# Designing a minibinder for a lipocalin-like protein

The target is a lipocalin-like domain-containing protein from Solitalea.

Target sequence: MVNVSLSSKSMRPLILLFFLLQAFAFNSCKKDDPTPPVPDTGKELQAKLLGKWSVENVDIKQYENDKLDEDASGSAEFEEEEFVITFYEDRLVFTSDGESDTYEISYDSINSFRYGLGTGLYEAEVEFEDGKLIWKEKASISSTQRIEVTITLHKSKST

Starting binder: MKLKSAEELIEMFEILLEAGFFRKAEKFLENRKNFPQLSEEQFEKLRKLFEEKKADKEKNPEKYKHPFNGLRALQYYVALKQISDPKKYKKQ

Backbone model:
């Protein structure tokens, strides 16, 4: 297997440089500046997500041949900062029960990002509703089984 | 949410460990009476596995990050949370 960490190594310097160039472009937009940068919808999502979010609820729906499997499905509510998800420019951190796990992240569009380790990437679609983040994922876990996850979060005051 | 067989409970436990949810796996072990499907021998095997994997994590921490089974790990985190706090989740 090819070592795919190259994307994380090559992405960090470019992301920082790109961020700095965007700051300079903003400073130039009102004066004799060149054509303004084309909006990067992934950058717009990144800006909305950056920081610490407290999970309110995780809802799990598993389907067996397109029928809801109630025994494999359910939801749980979480207290403030009991389960925390923190978005960074180049990584995503899940923290619960004093344990943290870090994934690589790619902000793809105004409403989607991918995260994972190496070749294992998950795709998430997001909505913002009443100041909350609604994070949705779907995956096939076998030829007859799929899982749908919905995570509801609010922005944590602490950074 | 309800796990039905000893094999499914063992799979849940193994996925929690592979994803690095050691404190959640520890809570599983602490809730022995909530898992009558598991024999005492099976629980002892899980306890030994926990200690082995915990020691291995200290040497090889990258092996115990949320792997491509991350949604399964979240599923089992929800299940364990419901089992561990039945007063809170009797309505779910």
């Amino acid at each position: 297997m090819v070592n795919v960490s190259l994307s994380s190594k090559s992405m960090r310097p470019l992301i920082l440089l790109f961020f700095l160039l965007q700051a300079f472009a903003f400073n130039s937009c009102k004066k004799d500046d060149p054509t303004p940068p084309v909006p990067d919808t992934g950058k717009e999502l990144q800006a909305k997500l950056l920081g610490k979010w407290s999970v309110e609820n995780v809802d799990i729906k598993q389907y067996e041949n397109d029928k809801l499997d109630e025994d494999a499905s359910g939801s749980a509510e979480f207290e403030e900062e009991e389960f925390v998800i923190t978005f960074y420019e180049d990584r995503l951190v899940f923290t619960s029960d004093g344990e943290s796990d870090t994934y690589e992240i790619s902000y793809d569009s105004i409403n989607s990002f991918r995260y994972g380790l190496g070749t294992g990437l998950y795709e998430a679609e997001v909505e913002f509703e009443d100041g909350k983040l609604i994070w949705k994922e779907k995956a096939s876990i076998s030829s007859t089984q799929r899982i749908e996850v919905t995570i509801t979060l609010h922005k944590s005051k602490s950074t | 949410m309800k796990l039905k067989s000893a094999e499914e409970l063992i799979e849940m436990f193994e996925i929690l460990l592979e994803a690095g949810f050691f404190r959640k796996a520890e809570k599983f072990l602490e809730n022995r009476k909530n898992f009558p499907q598991l024999s005492e021998e099976q629980f002892e095997k899980l306890r030994k596995l926990f200690e082995e994997k915990k020691a291995d994590k200290e040497k090889n921490p990258e092996k115990y990050k949320h792997p491509f089974n991350g949604l399964r790990a979240l599923q089992y985190y929800v299940a364990l949370k419901q089992i561990s706090d039945p007063k809170k989740y009797k309505k779910q």

All structures here are computer models, and all effects on binding are predicted from them rather than measured.

## The acidic patch and the binder's loops

What happens when the binder takes F to L at position 22 and R to N at position 23?

Prediction: The pair is helpful, and this variant becomes the template, the best design so far and the base for further substitutions. Both residues, in helix 2, keep their backbone hydrogen bonds to target E99, and N23 adds a bond to the backbone of target D97. A short amide may suit this acidic patch, though the binder also shifts and neither substitution is tested alone.

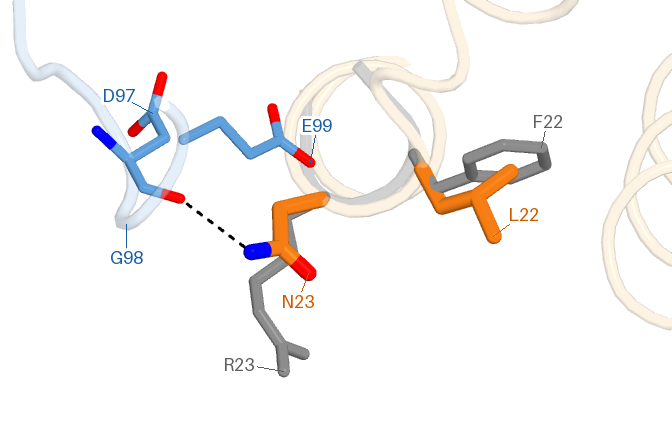
R to N at position 23 and F to L at position 22 beside target D97, G98 and E99, with old side chains gray, new ones orange and target residues blue. Each close-up shows one of several predicted models, with close polar atoms joined by dashes; the description keeps to bonds found in a majority of the models.

How about K to M at position 2 with F to K at position 68?

Prediction: This variant is less likely to bind, by the model. Both loop positions lose steady contact, giving up backbone hydrogen bonds to target D71 and Y103, respectively. The original side chains may help hold those backbones in place.

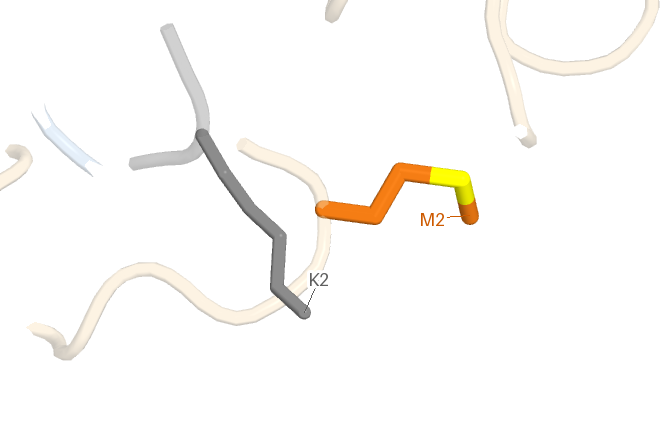
K to M at position 2, with no target residue near enough to show.

What follows from L to N at position 22 and K to F at position 24?

Prediction: The complex is greatly destabilized. Binder K24 forms a salt bridge with target E99 and bonds to the backbone of S96, whereas F24 finds no lasting partner. Binder N22 only grazes E99. Removing a positive charge from acidic surroundings is a plausible cause.

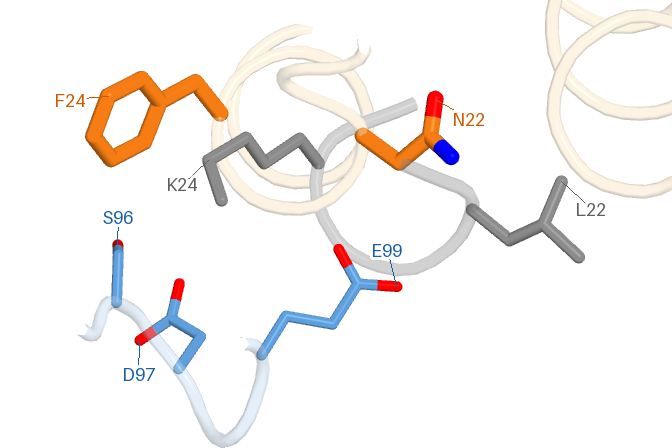
K to F at position 24 and L to N at position 22, near target S96, D97 and E99.

What do F to H at position 21 and K to R at position 88 do?

Prediction: They stabilize the complex, and both enter the template. Where binder F21 simply rests against target E99 and D101, H21 hydrogen-bonds to both, as its polar ring allows. Position 88 keeps its salt bridge to target E77, so histidine seems the likelier contributor.

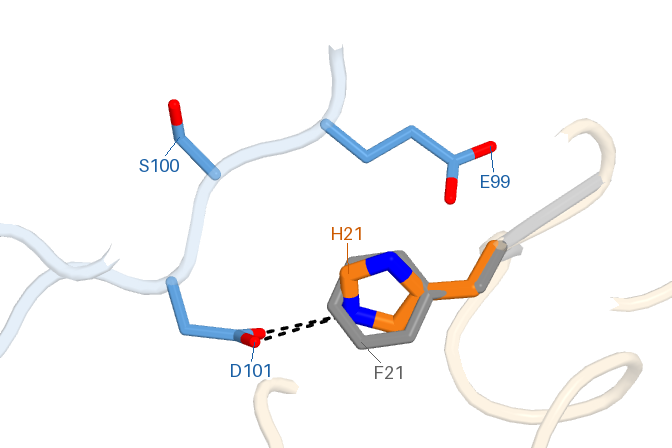
F to H at position 21, beside target E99, S100 and D101.

And H to F at position 21, together with N to I at position 69?

Prediction: Binding becomes much less likely. Position 21 loses its hydrogen bonds to the target's acids, while I69 cannot reproduce the bond from binder N69 to target Y122. Both loop sites appear to reward well-placed polar groups.

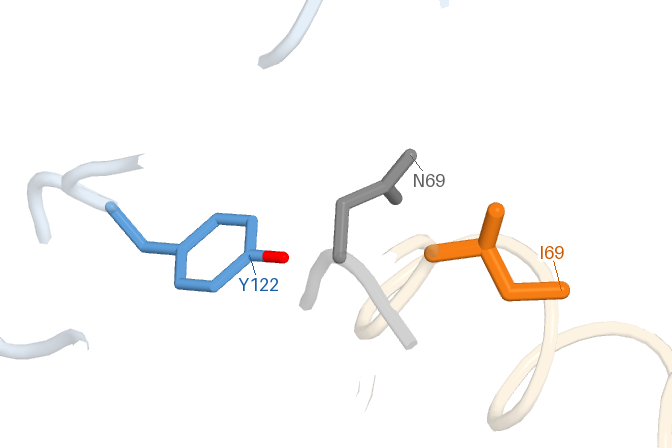
N to I at position 69, beside target Y122.

## Helix 4 and its flanking loops

How does the template respond to F to Y at position 68 and L to V at position 80?

Prediction: The substitutions are harmful. Binder Y68 lacks the backbone hydrogen bond that F68 makes to target Y103, while position 80 hardly reaches target D97 either way. Even an added hydroxyl may disturb how the loop sits.

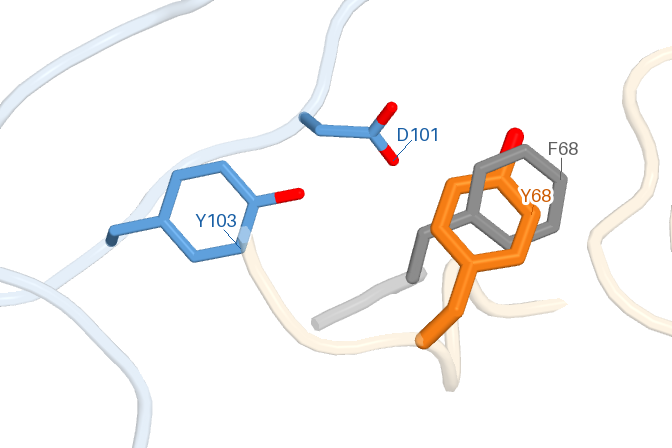
F to Y at position 68, near target D101 and Y103.

What comes of I to R at position 15 and L to W at position 71?

Prediction: The pair is harmless but offers no clear gain, so the template stays. Position 15 has no stable target contact in either form. Binder W71 keeps leucine's packing against target Y122 and I147 and also reaches I141, suggesting room for a larger ring.

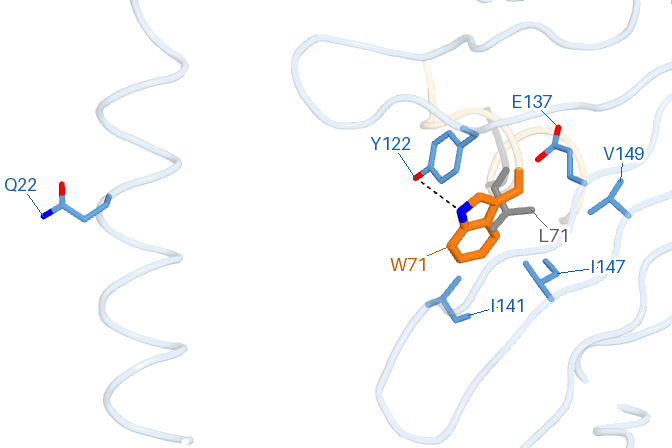
L to W at position 71, among target Y122, I141 and I147.

What if the changes are N to W at position 69 and Y to H at position 89?

Prediction: They destabilize the complex. Binder W69 trades target Y122 for F83, F94, D101 and Y103, but the binder moves and its F68 loses the bond to Y103. Binder H89 also gives up tyrosine's contacts with target A76 and E77. The new packing apparently fails to repay these losses.

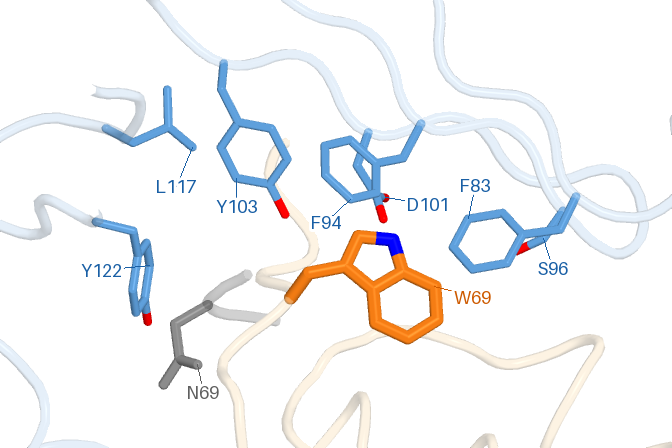
N to W at position 69, among target F83, F94, D101 and Y103.

How do H to T at position 21 and Y to L at position 76 fare?

Prediction: They are very harmful. Binder T21 loses histidine's hydrogen bonds to target E99 and D101, perhaps for lack of reach. Position 76 has no consistent target partner before or after, so any effect there is probably indirect.

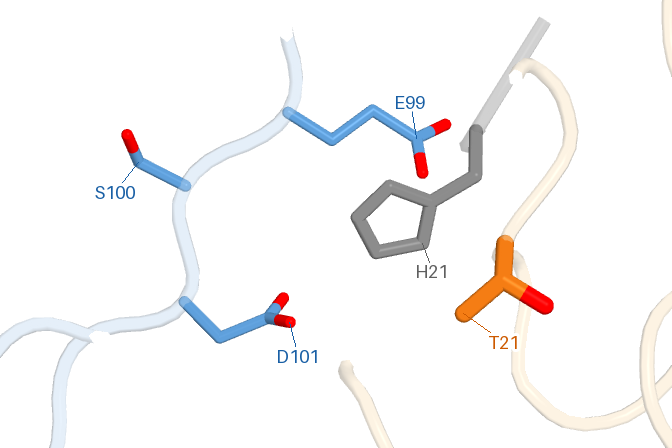
H to T at position 21, near target E99, S100 and D101.

What is the effect of L to F at position 71 with R to H at position 88?

Prediction: The model makes this variant less likely to bind. Binder F71 extends its packing to target E137, A139 and V149, but H88 loses the salt bridge to target E77. Histidine is usually uncharged, and that loss may outweigh the broader packing.

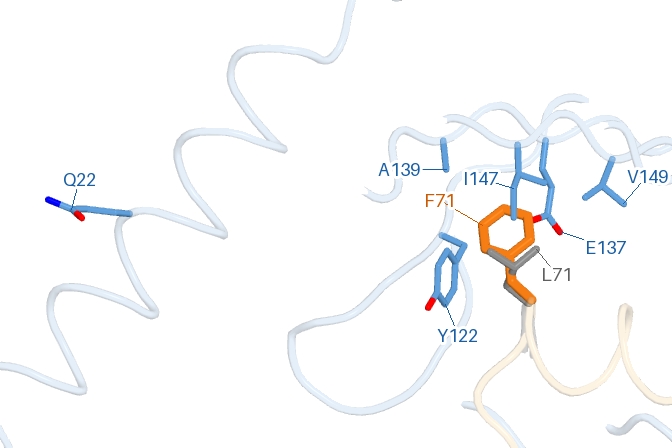
L to F at position 71, among target Y122, E137, A139, I147 and V149.

What about E to Y at position 8 and Y to F at position 77?

Prediction: The pair is helpful and is carried into the template. Binder Y8, in helix 1, lies against target D71 and A72, where glutamate makes no steady contact and may be repelled by the acid. Binder F77 stays against target F83 and F94 despite losing tyrosine's hydrogen bond to D101. The binder also resettles, with its K2 forming a salt bridge to target E70, so the credit cannot be divided.

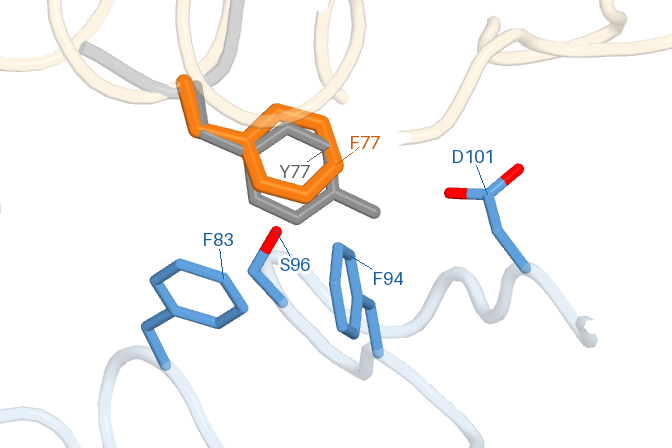
Y to F at position 77, near target F83, F94, S96 and D101.

## The target's strands and acidic rim

What happens with L to W at position 71 and Q to T at position 82?

Prediction: The complex is strongly destabilized. Binder W71 packs as it does in the earlier, harmless variant, but T82 loses glutamine's hydrogen bond to the backbone of target S75. That points toward position 82, although the template has changed in between.

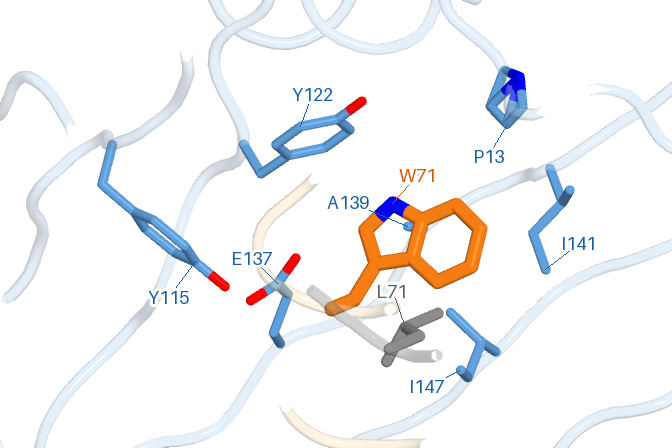
L to W at position 71, with target Y115, Y122, I141 and I147.

Where do H to K at position 21 and K to M at position 81 lead?

Prediction: This variant is far less likely to bind. Binder K21 exchanges histidine's hydrogen bonds for a salt bridge to target D101. Binder M81 still touches target F78 but loses A76 and the salt bridge to E82. A new charge pair evidently need not make up for the interactions removed.

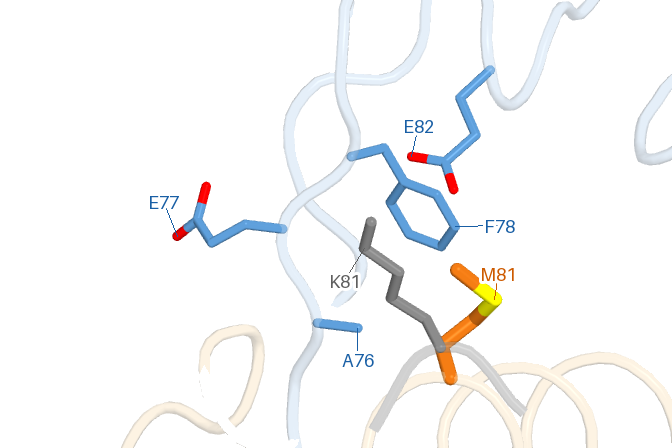
K to M at position 81, near target A76, E77, F78 and E82.

How does helix 2 take N to Q at position 23 and K to D at position 24?

Prediction: The pair is very harmful. The model cannot place this variant reliably, so its contacts are unknown. In the template both positions lie against target D97 and E99, making repulsion of the new aspartate a reasonable guess.

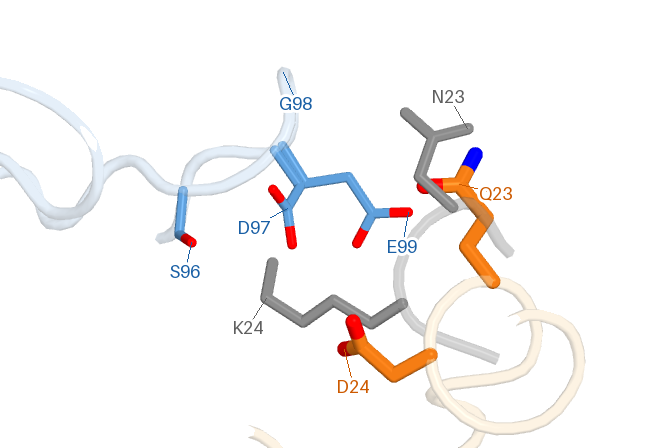
K to D at position 24 and N to Q at position 23, with target S96, D97, G98 and E99.

What results from Y to A at position 8 and Q to R at position 75?

Prediction: Binding is about as likely as before, and the template is kept. Binder R75 preserves glutamine's hydrogen bonds to target Q62 and the backbone of A72. Binder A8 loses tyrosine's packing, while binder M1 gains contacts with target I60, A72 and S73, possibly compensating.

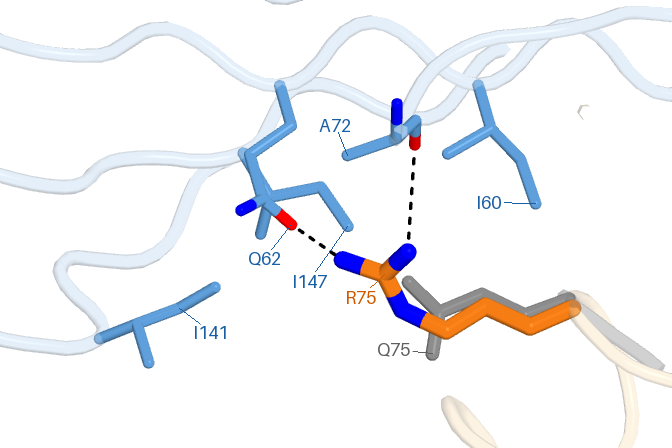
Q to R at position 75, near target I60, Q62 and A72.

And L to V at position 3 with F to H at position 68?

Prediction: These substitutions destabilize the complex. Position 3 only brushes target D71 either way. Binder H68 loses the backbone bond to target Y103, as lysine and tyrosine do there, and binder H21 loses its bond to target E99. Phenylalanine again seems to position this loop best.

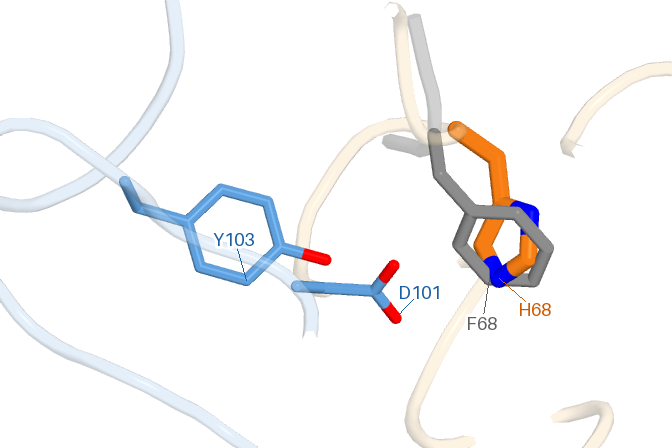
F to H at position 68, near target D101 and Y103.

What do N to Q at position 23 and Q to N at position 82 bring?

Prediction: The variant is much less likely to bind. Binder Q23 loses the hydrogen bond to the backbone of target D97, while N82 still bonds to target S75. Farther away, binder K2 loses its salt bridge to target E70. Amide length may matter, but the contacts only partly explain so large an effect.

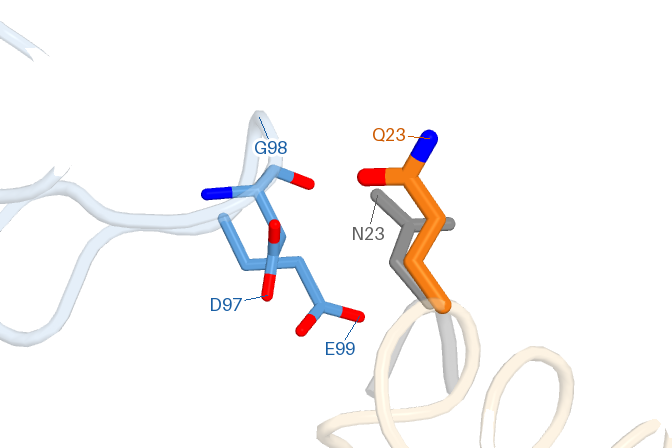
N to Q at position 23, beside target D97, G98 and E99.

How does helix 4 respond to L to V at position 71 and Q to N at position 75?

Prediction: The changes are highly harmful. Binder V71 still meets target Y122 and I147, but N75 loses the hydrogen bond to target Q62 and the packing on I147. Since a variant with arginine keeps that bond and is tolerated, reach at position 75 probably matters.

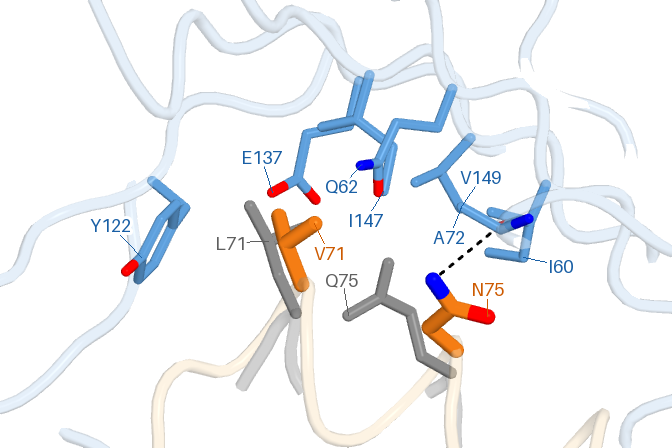
L to V at position 71 and Q to N at position 75, among target I60, Q62, A72, Y122 and I147.

## The whole interface

The best design is the template completed by Y8 and F77, which also carries H21, L22, N23 and R88. By the model, it is far more likely to bind than the starting binder.

Final sequence: MKLKSAEYLIEMFEILLEAGHLNKAEKFLENRKNFPQLSEEQFEKLRKLFEEKKADKEKNPEKYKHPFNGLRALQYFVALKQISDPKRYKKQ

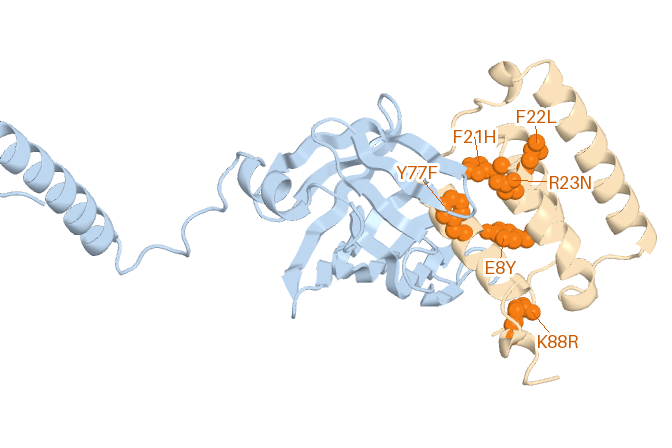
The final complex, with the target pale blue, the binder pale orange and side chains that differ from the start as orange spheres.

Because the substitutions come in pairs, preferences at single positions are inferences. Against the target's acidic D97, E99 and D101, the predictions favor hydrogen bonding from binder H21 and N23, backbone contact from L22, and a positive K24. In the loop before helix 4, they favor F68 and N69, which bond to target Y103 and Y122.

Along helix 4, the favored design sets hydrophobic L71 against target Y122 and I147, L74 and F77 against target F83 and F94, and V78 against target V58. Long polar side chains flank this core: binder Q75 reaches target Q62, K81 pairs with target E82, and Q82 bonds to the backbone of target S75. Binder Y8 adds packing but appears replaceable.

The predictions argue against an acid or aromatic ring at position 24, replacing H21 or F68, changing amide length at 23, 75 or 82, and removing the positive charge at 81 or, less certainly, 88. Larger rings at 69 and 71 touch more of the target, yet no variant carrying them improves predicted binding.